# Nanobody variants against a bacterial DUF4258 domain-containing protein

Target sequence: MKVILRPHLKIRLKERKIPQKYPEIIVISPENKYLDTETNHQIVVKKLVYNEKLRPMVVSYDIIDSTIQIITIHPISEQEIQNKLNRKRWIKNEEN

Starting nanobody, numbered sequentially along the chain: QVQLQESGGGLVQAGGSLRLSCTTSGRTFSTISLSWFRQAPGEEREFVGAIKKSGGRLYYADSVKGRFTISRDNAKNTFYLQMNSLKTEDTAVYYCAALVSGDDNDEYEYLRYWGQGTQVTVSS

Structure prediction before any mutation:
Amino acid sequence: MKVILRPHLKIRLKERKIPQKYPEIIVISPENKYLDTETNHQIVVKKLVYNEKLRPMVVSYDIIDSTIQIITIHPISEQEIQNKLNRKRWIKNEEN
Amino acid sequence: QVQLQESGGGLVQAGGSLRLSCTTSGRTFSTISLSWFRQAPGEEREFVGAIKKSGGRLYYADSVKGRFTISRDNAKNTFYLQMNSLKTEDTAVYYCAALVSGDDNDEYEYLRYWGQGTQVTVSS
Repeated sequence: MKVILRPHLKIRLKERKIPQKYPEIIVISPENKYLDTETNHQIVVKKLVYNEKLRPMVVSYDIIDSTIQIITIHPISEQEIQNKLNRKRWIKNEEN
Repeated sequence: QVQLQESGGGLVQAGGSLRLSCTTSGRTFSTISLSWFRQAPGEEREFVGAIKKSGGRLYYADSVKGRFTISRDNAKNTFYLQMNSLKTEDTAVYYCAALVSGDDNDEYEYLRYWGQGTQVTVSS
């Protein structure tokens, strides 16, 4: 399955100094998977080093015509992850 | 603009089945996905499941997985929620909701349109 970075994401990676390998690493080997019930995007989380600290990094992506389109990537706090789960904004993701 | 109308709700005994319909109209070509939600009295609205327009990928909440099935009839612009093995805790108003992309595909602004809801009551 082919992974595509949207144009705005490429700019964001450079501006925020996020390693270019991170989106694919997170998508291929996630620690947690969710569905965003607001956007119906796939949500994947993996702890990676960012700004000299190990922290959760979240990627949102969509699957269009068997292609993974990376939409966003950013660090996220454990508290914000729990807030999304408590609000049921994010739910555990399983495919049928 | 997308309009949504649910139908098929009613009273059913536990263990029974119902099929809900969501008929879409208007600018349906901009719809990205169709979701089902439900809300019981005094509770927050709960995600039930969704179908992505591209590729038809399906998602379900754990509480309904294996019992509920979402399908689509493109010719009728209608989505279905087949509910089997119903339990009293499935009692709720069921809503369909369409997620629609905004004017610019490079922006992530999404709009959500809701139906009016249909009551499902499961008696023991």

All structures and shifts in binding described here are predictions, not measurements.

## Round 1: Arg112→His

The Arg112→His variant's affinity is estimated to be lower than that of the starting design, which remains the baseline. In the binder's CDR3, Arg112 hydrogen-bonds to the backbone of target Thr37 and Glu38 and rests against Glu38. The variant has no reliable pose, but a shorter, mostly neutral histidine probably cannot reach this loop in the same way.

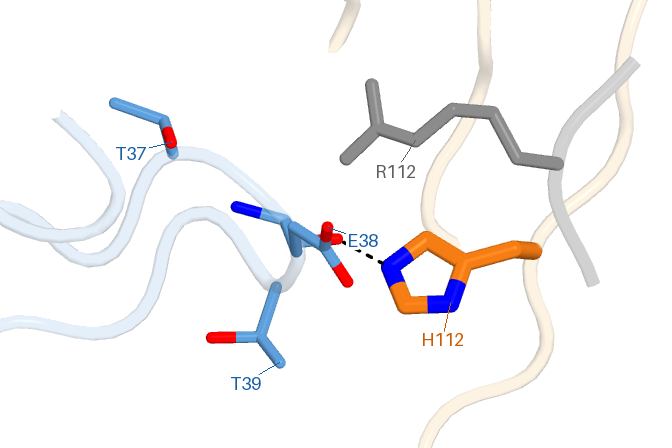
Arg112→His near target Thr37, Glu38 and Thr39, with the old side chain gray, the new one orange and target residues blue. Here and below, any dashes link polar atoms that lie close in one sampled model; the text counts only contacts that most of the models share.

## Round 2: Tyr59→Phe

With Tyr59→Phe, the nanobody is predicted to bind less readily than the baseline, so tyrosine stays. This CDR2 residue lies against target Leu35 and Gln42 and hydrogen-bonds to Gln42. Phenylalanine lacks only the hydroxyl, which suggests that the hydrogen bond matters, although the variant's own contacts are uncertain.

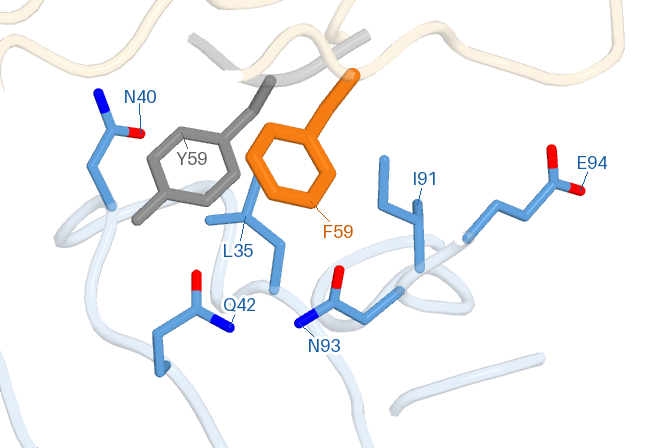
Tyr59→Phe beside target Leu35, Gln42 and Asn93.

## Round 3: Ser35→Asp and Lys52→Ser

Adding Ser35→Asp and Lys52→Ser should make binding weaker, and neither is kept. In the baseline, CDR1's Ser35 hydrogen-bonds to target Asn40, while CDR2's Lys52 bonds to that residue's backbone and forms a salt bridge with target Asp62. The variant cannot be placed with confidence. Removing a positive charge and adding a negative one plausibly suits this acidic surface poorly, but either edit could be responsible.

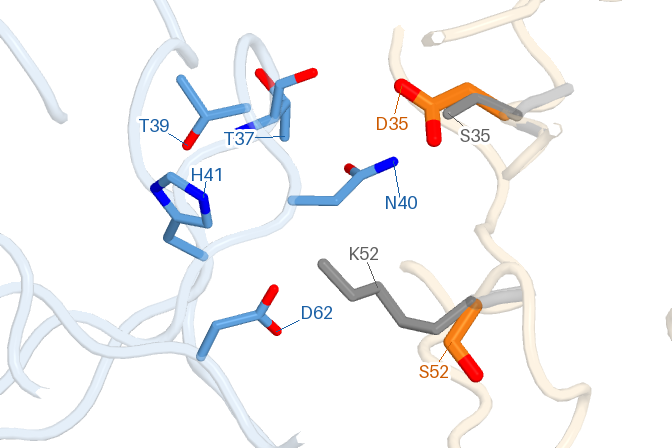
Ser35→Asp and Lys52→Ser laid onto the baseline pose, near target Asn40 and Asp62.

## Round 4: Tyr59→Leu and Tyr110→Gln

Estimated affinity with Tyr59→Leu and Tyr110→Gln falls below that of the baseline, which stands. The binder gives up two aromatic rings, one against target Leu35 and Gln42 and the other, in CDR3, against target His41. Losing these broad surfaces may loosen the fit, though no dependable pose emerges and the two effects cannot be separated.

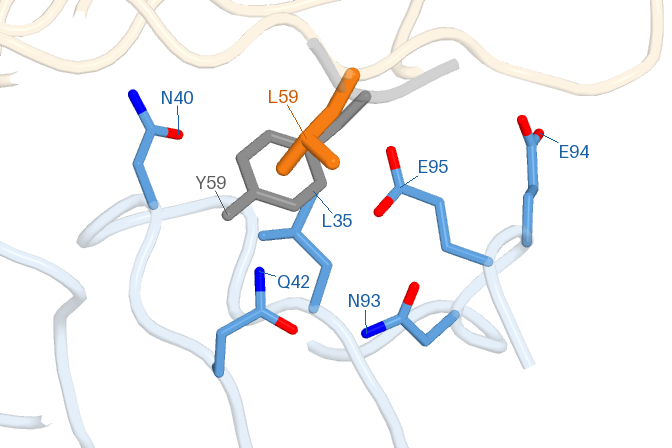
Tyr59→Leu among target Leu35, Gln42 and Asn93.

## Round 5: Ser33→Thr

Carrying Ser33→Thr, the binder is expected to engage the target less readily, and the edit is dropped. Ser33 in CDR1 touches target Asn40 and hydrogen-bonds to it. Threonine retains a hydroxyl, so its branch next to the backbone may be the difficulty, but the modelled complex is too uncertain to confirm this.

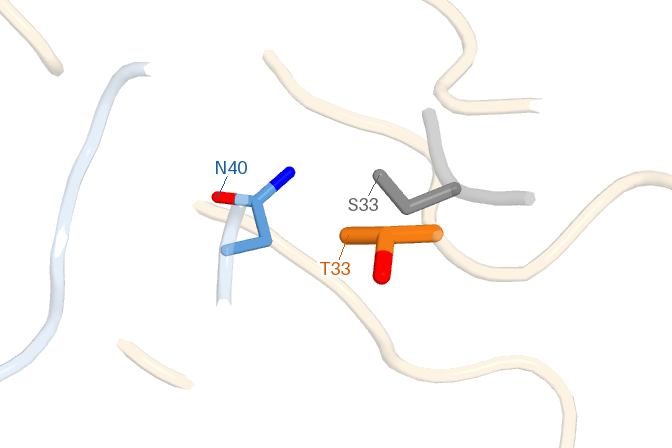
Ser33→Thr next to target Asn40.

## Round 6: Tyr59→Asn

Introducing Tyr59→Asn should weaken binding, leaving the baseline unchanged. Asparagine's placement is unresolved, but it seems too short to reproduce tyrosine's contacts with target Leu35 and Gln42. Taken with phenylalanine and leucine, it suggests that this site favors a ring and a hydroxyl together.

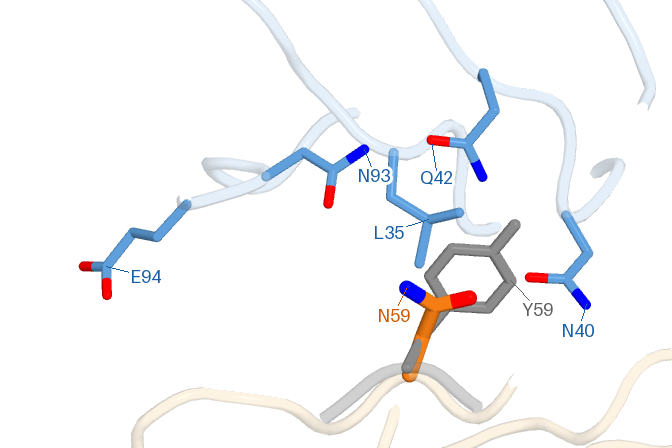
Tyr59→Asn with target Leu35, Asn40 and Gln42.

## Round 7: Leu99→Ile and Arg112→Lys

The variant with Leu99→Ile and Arg112→Lys has a higher estimated affinity and becomes the baseline. In CDR3, Ile99 keeps leucine's contact with target Thr39 and also reaches Asn40. Lys112 gives up arginine's bond to the target's Thr37 backbone, retains the one to Glu38 and adds a salt bridge with Glu38.

Elsewhere, binder Lys53 gains a salt bridge with target Asp62, binder Tyr110 shifts from target His41 to Thr39, and binder Ser33 loses its packing against Asn40. The new charge pairs may explain the gain, but neither edit can be credited alone.

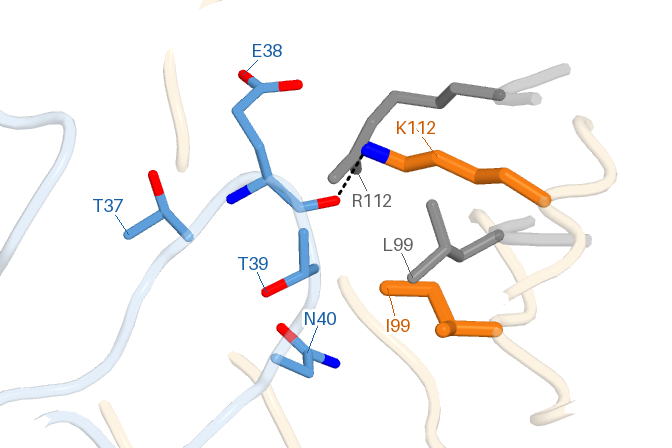
Leu99→Ile and Arg112→Lys along target Thr37, Glu38, Thr39 and Asn40.

## Round 8: Ser35→His

With Ser35→His, the nanobody is predicted to bind far less readily, so serine is retained. The hydrogen bond from binder Ser35 to target Asn40 probably occupies a space too tight for an imidazole ring. No trustworthy pose is available to check this, but the earlier variant containing Asp35 is consistent with it.

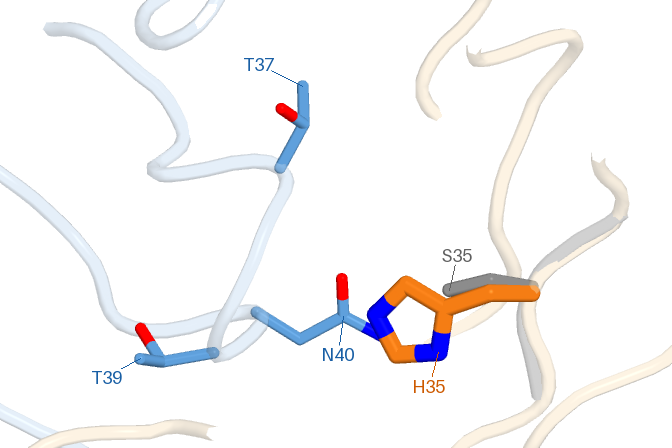
Ser35→His laid onto the baseline pose, beside target Thr37, Thr39 and Asn40.

## Round 9: Lys53→Arg

Adding Lys53→Arg should make binding tighter, and the edit joins the baseline. Both side chains form a salt bridge from CDR2 to target Asp62, and the neighboring binder Ser54 now touches target Ile63. Arginine's longer reach and broader charged group may seat the loop better against this target strand.

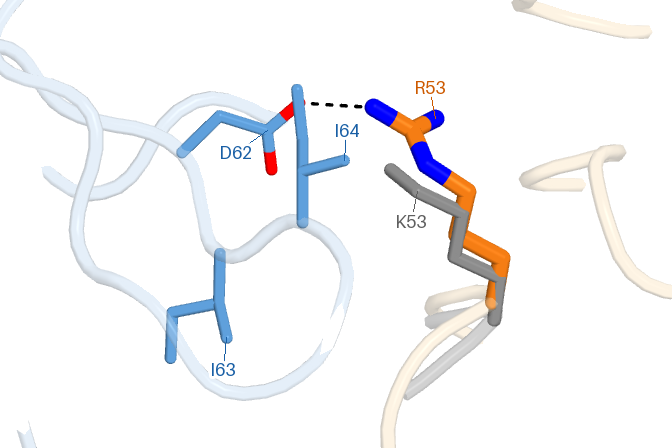
Lys53→Arg near target Asp62, Ile63 and Ile64.

## Round 10: Lys112→Tyr

The Lys112→Tyr variant's affinity is estimated to be far below the baseline's, and lysine stays. Binder Lys112 holds target Glu38 through both a backbone hydrogen bond and a salt bridge. Tyrosine, like histidine before it, yields no convincing pose, suggesting that this acidic loop prefers a flexible, positively charged partner to a ring.

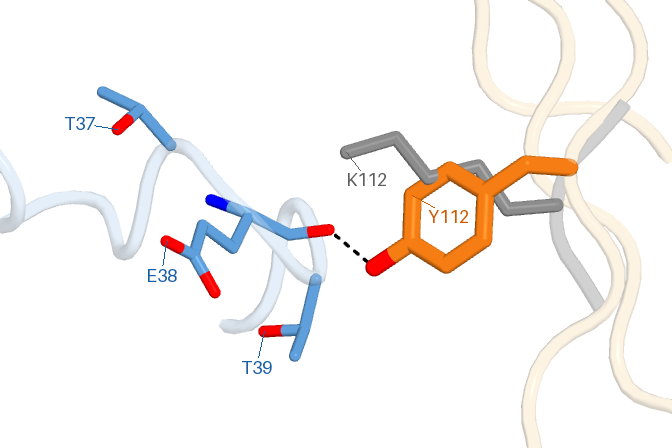
Lys112→Tyr beside target Thr37, Glu38 and Thr39.

## Round 11: Ser33→Gln

Given Ser33→Gln, the nanobody is predicted to bind much more readily, and this becomes the baseline. Serine's hydrogen bond to target Asn40 disappears, and glutamine only grazes Asn40 and Asp62, so its own contacts do not explain the result.

The benefit may be indirect. Binder Arg53 gains a hydrogen bond to the backbone of target Ile63, binder Asp106 forms a backbone-to-backbone bond with target His8, and binder Tyr108 bonds to target His41. Binder Lys52 meanwhile loses its packing against Asn40.

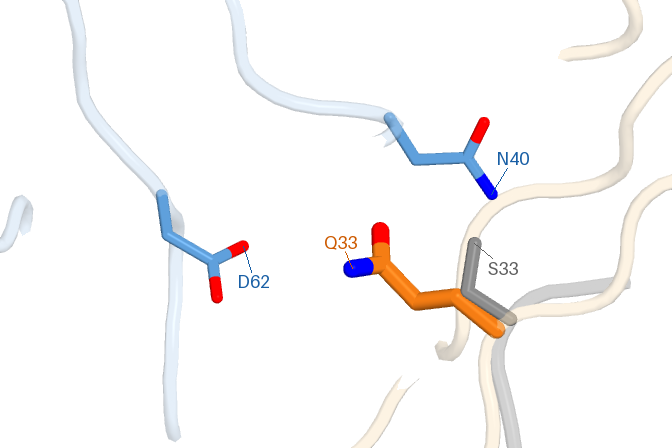
Ser33→Gln with target Asn40 and Asp62.

## Round 12: Arg53→Ser and Asp106→Ser

Combining Arg53→Ser with Asp106→Ser should make binding much weaker, and both are discarded. Neither serine keeps a stable hold on the target, whereas Arg53 engages target Asp62 and Ile63, and Asp106 meets the target's helical His8.

Binder Asp104 and Tyr108 also lose their hydrogen bonds to target Arg6 and His41, and the binder's own Asp62 comes close to the like-charged target Glu94. New bonds from binder Gln33 and Ser101 to target Asp62 apparently do not compensate. This round cannot divide the loss between the edits.

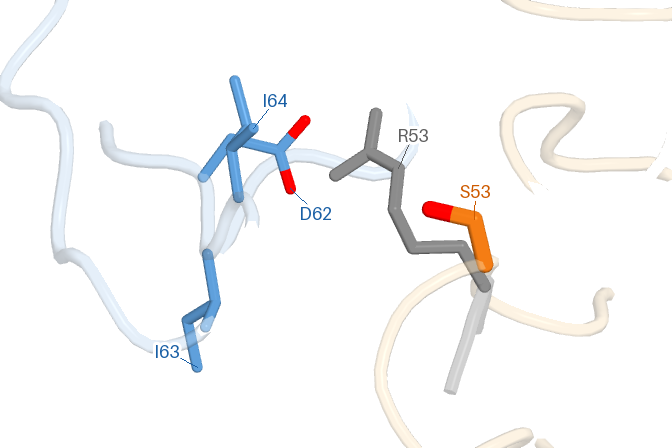
Arg53→Ser near target Asp62, Ile63 and Ile64.

## Round 13: Gln33→Asp

The Gln33→Asp variant's computed affinity is lower than the baseline's, so glutamine remains. Aspartate settles against target Asn40 but puts a negative charge near target Asp62. In CDR3, Asp106 and Tyr108 lose their hydrogen bonds to target His8 and His41, and Glu107 no longer rests on His8. Repulsion and these losses probably outweigh new packing elsewhere against target Leu35, Ile71 and Glu94.

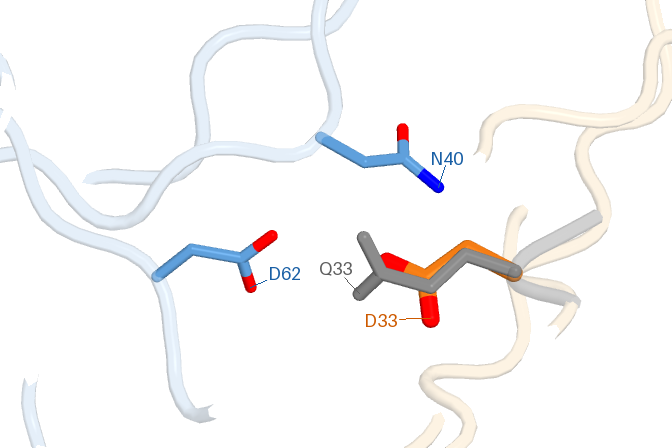
Gln33→Asp beside target Asn40 and Asp62.

## Round 14: Arg53→Gly

With Arg53→Gly, the nanobody is expected to bind far less readily, and the baseline holds. Glycine makes no lasting contact, forfeiting the salt bridge to target Asp62 and the bond to the Ile63 backbone. Binder Gln33 picks up a bond to target Asp62, but CDR3 loses hydrogen bonds to target Arg6, His8 and His41. This single edit isolates position 53 and suggests that arginine also steadies the wider interface.

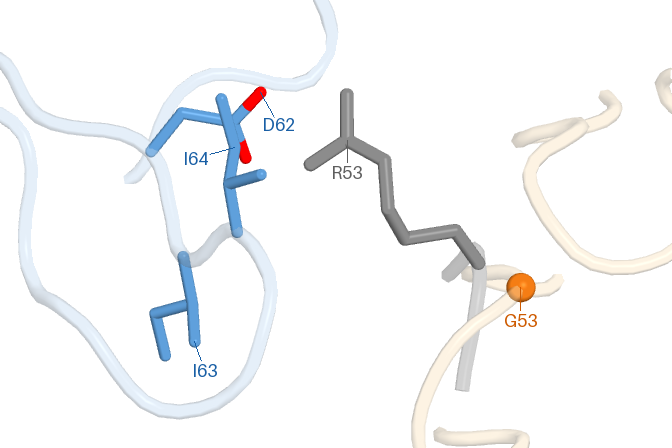
Arg53→Gly alongside target Asp62, Ile63 and Ile64.

## Round 15: Gln33→Ser, Leu58→Thr and Asp103→Ile

Adding Gln33→Ser, Leu58→Thr and Asp103→Ile should tighten binding, and all three enter the baseline. Binder Ser33 recovers its hydrogen bond to target Asn40, while CDR2 position 58 has no persistent target contact before or after. In CDR3, Ile103 lies against target Arg6 and Gln69, where aspartate has no stable partner.

Binder Ser101 gains a hydrogen bond to target Asp62, binder Asp106 a salt bridge with target Arg6, and binder Glu107 a bond to the target's His8 backbone. The backbone bonds made by binder Asp104 and Asp106 are lost. A better-seated CDR3 is a plausible cause, though no single edit is isolated.

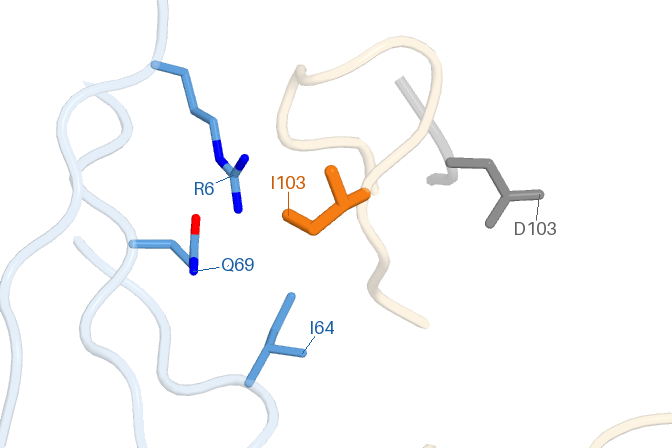
Asp103→Ile among target Arg6, Ile64 and Gln69.

## Round 16: Ile99→Val

The Ile99→Val variant's affinity is estimated to be close to that of the baseline, which keeps isoleucine. Both residues sit against target Thr39, so isoleucine's extra carbon appears to contribute little here.

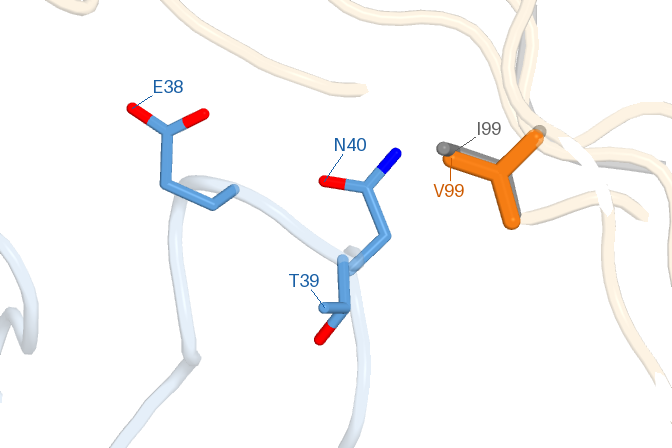
Ile99→Val near target Glu38, Thr39 and Asn40.

## The combined edits: Lys53→Arg, Leu58→Thr, Leu99→Ile, Asp103→Ile and Arg112→Lys

The round 15 design ranks highest, with a confidently modelled interface and predicted binding far stronger than the starting design's.

Final sequence: QVQLQESGGGLVQAGGSLRLSCTTSGRTFSTISLSWFRQAPGEEREFVGAIKRSGGRTYYADSVKGRFTISRDNAKNTFYLQMNSLKTEDTAVYYCAAIVSGIDNDEYEYLKYWGQGTQVTVSS

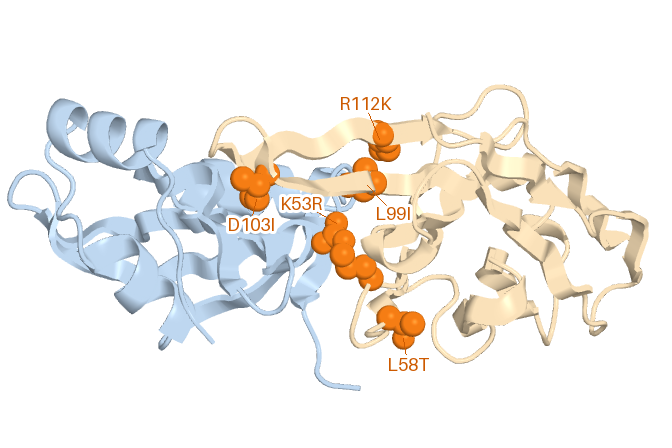
The whole final complex, with the target pale blue, the binder pale orange and side chains that differ from the start as orange spheres.

## What this target wants from a binder

The predictions favor long, positive side chains facing the target's acidic residues: binder Arg53, alongside Lys52, at target Asp62, and binder Lys112 at target Glu38. They also favor a small serine at binder position 35 for target Asn40, tyrosine at 59 for target Leu35 and Gln42, and isoleucine or valine at 99 for target Thr39.

In the final model, CDR3 spreads further across the target. Its Ile103 and Asp106 meet target Arg6, its Glu107 meets His8, and its Tyr108 and Tyr110 meet His41, although none of these is tested alone. Binder position 33 needs judging in context: glutamine is strongly favored over serine as a single edit, yet serine appears in the top design.

The predictions disfavor shortening Arg53, placing rings at 35 or 112, replacing Tyr59, and putting threonine or aspartate at 33, where a negative charge faces target Asp62.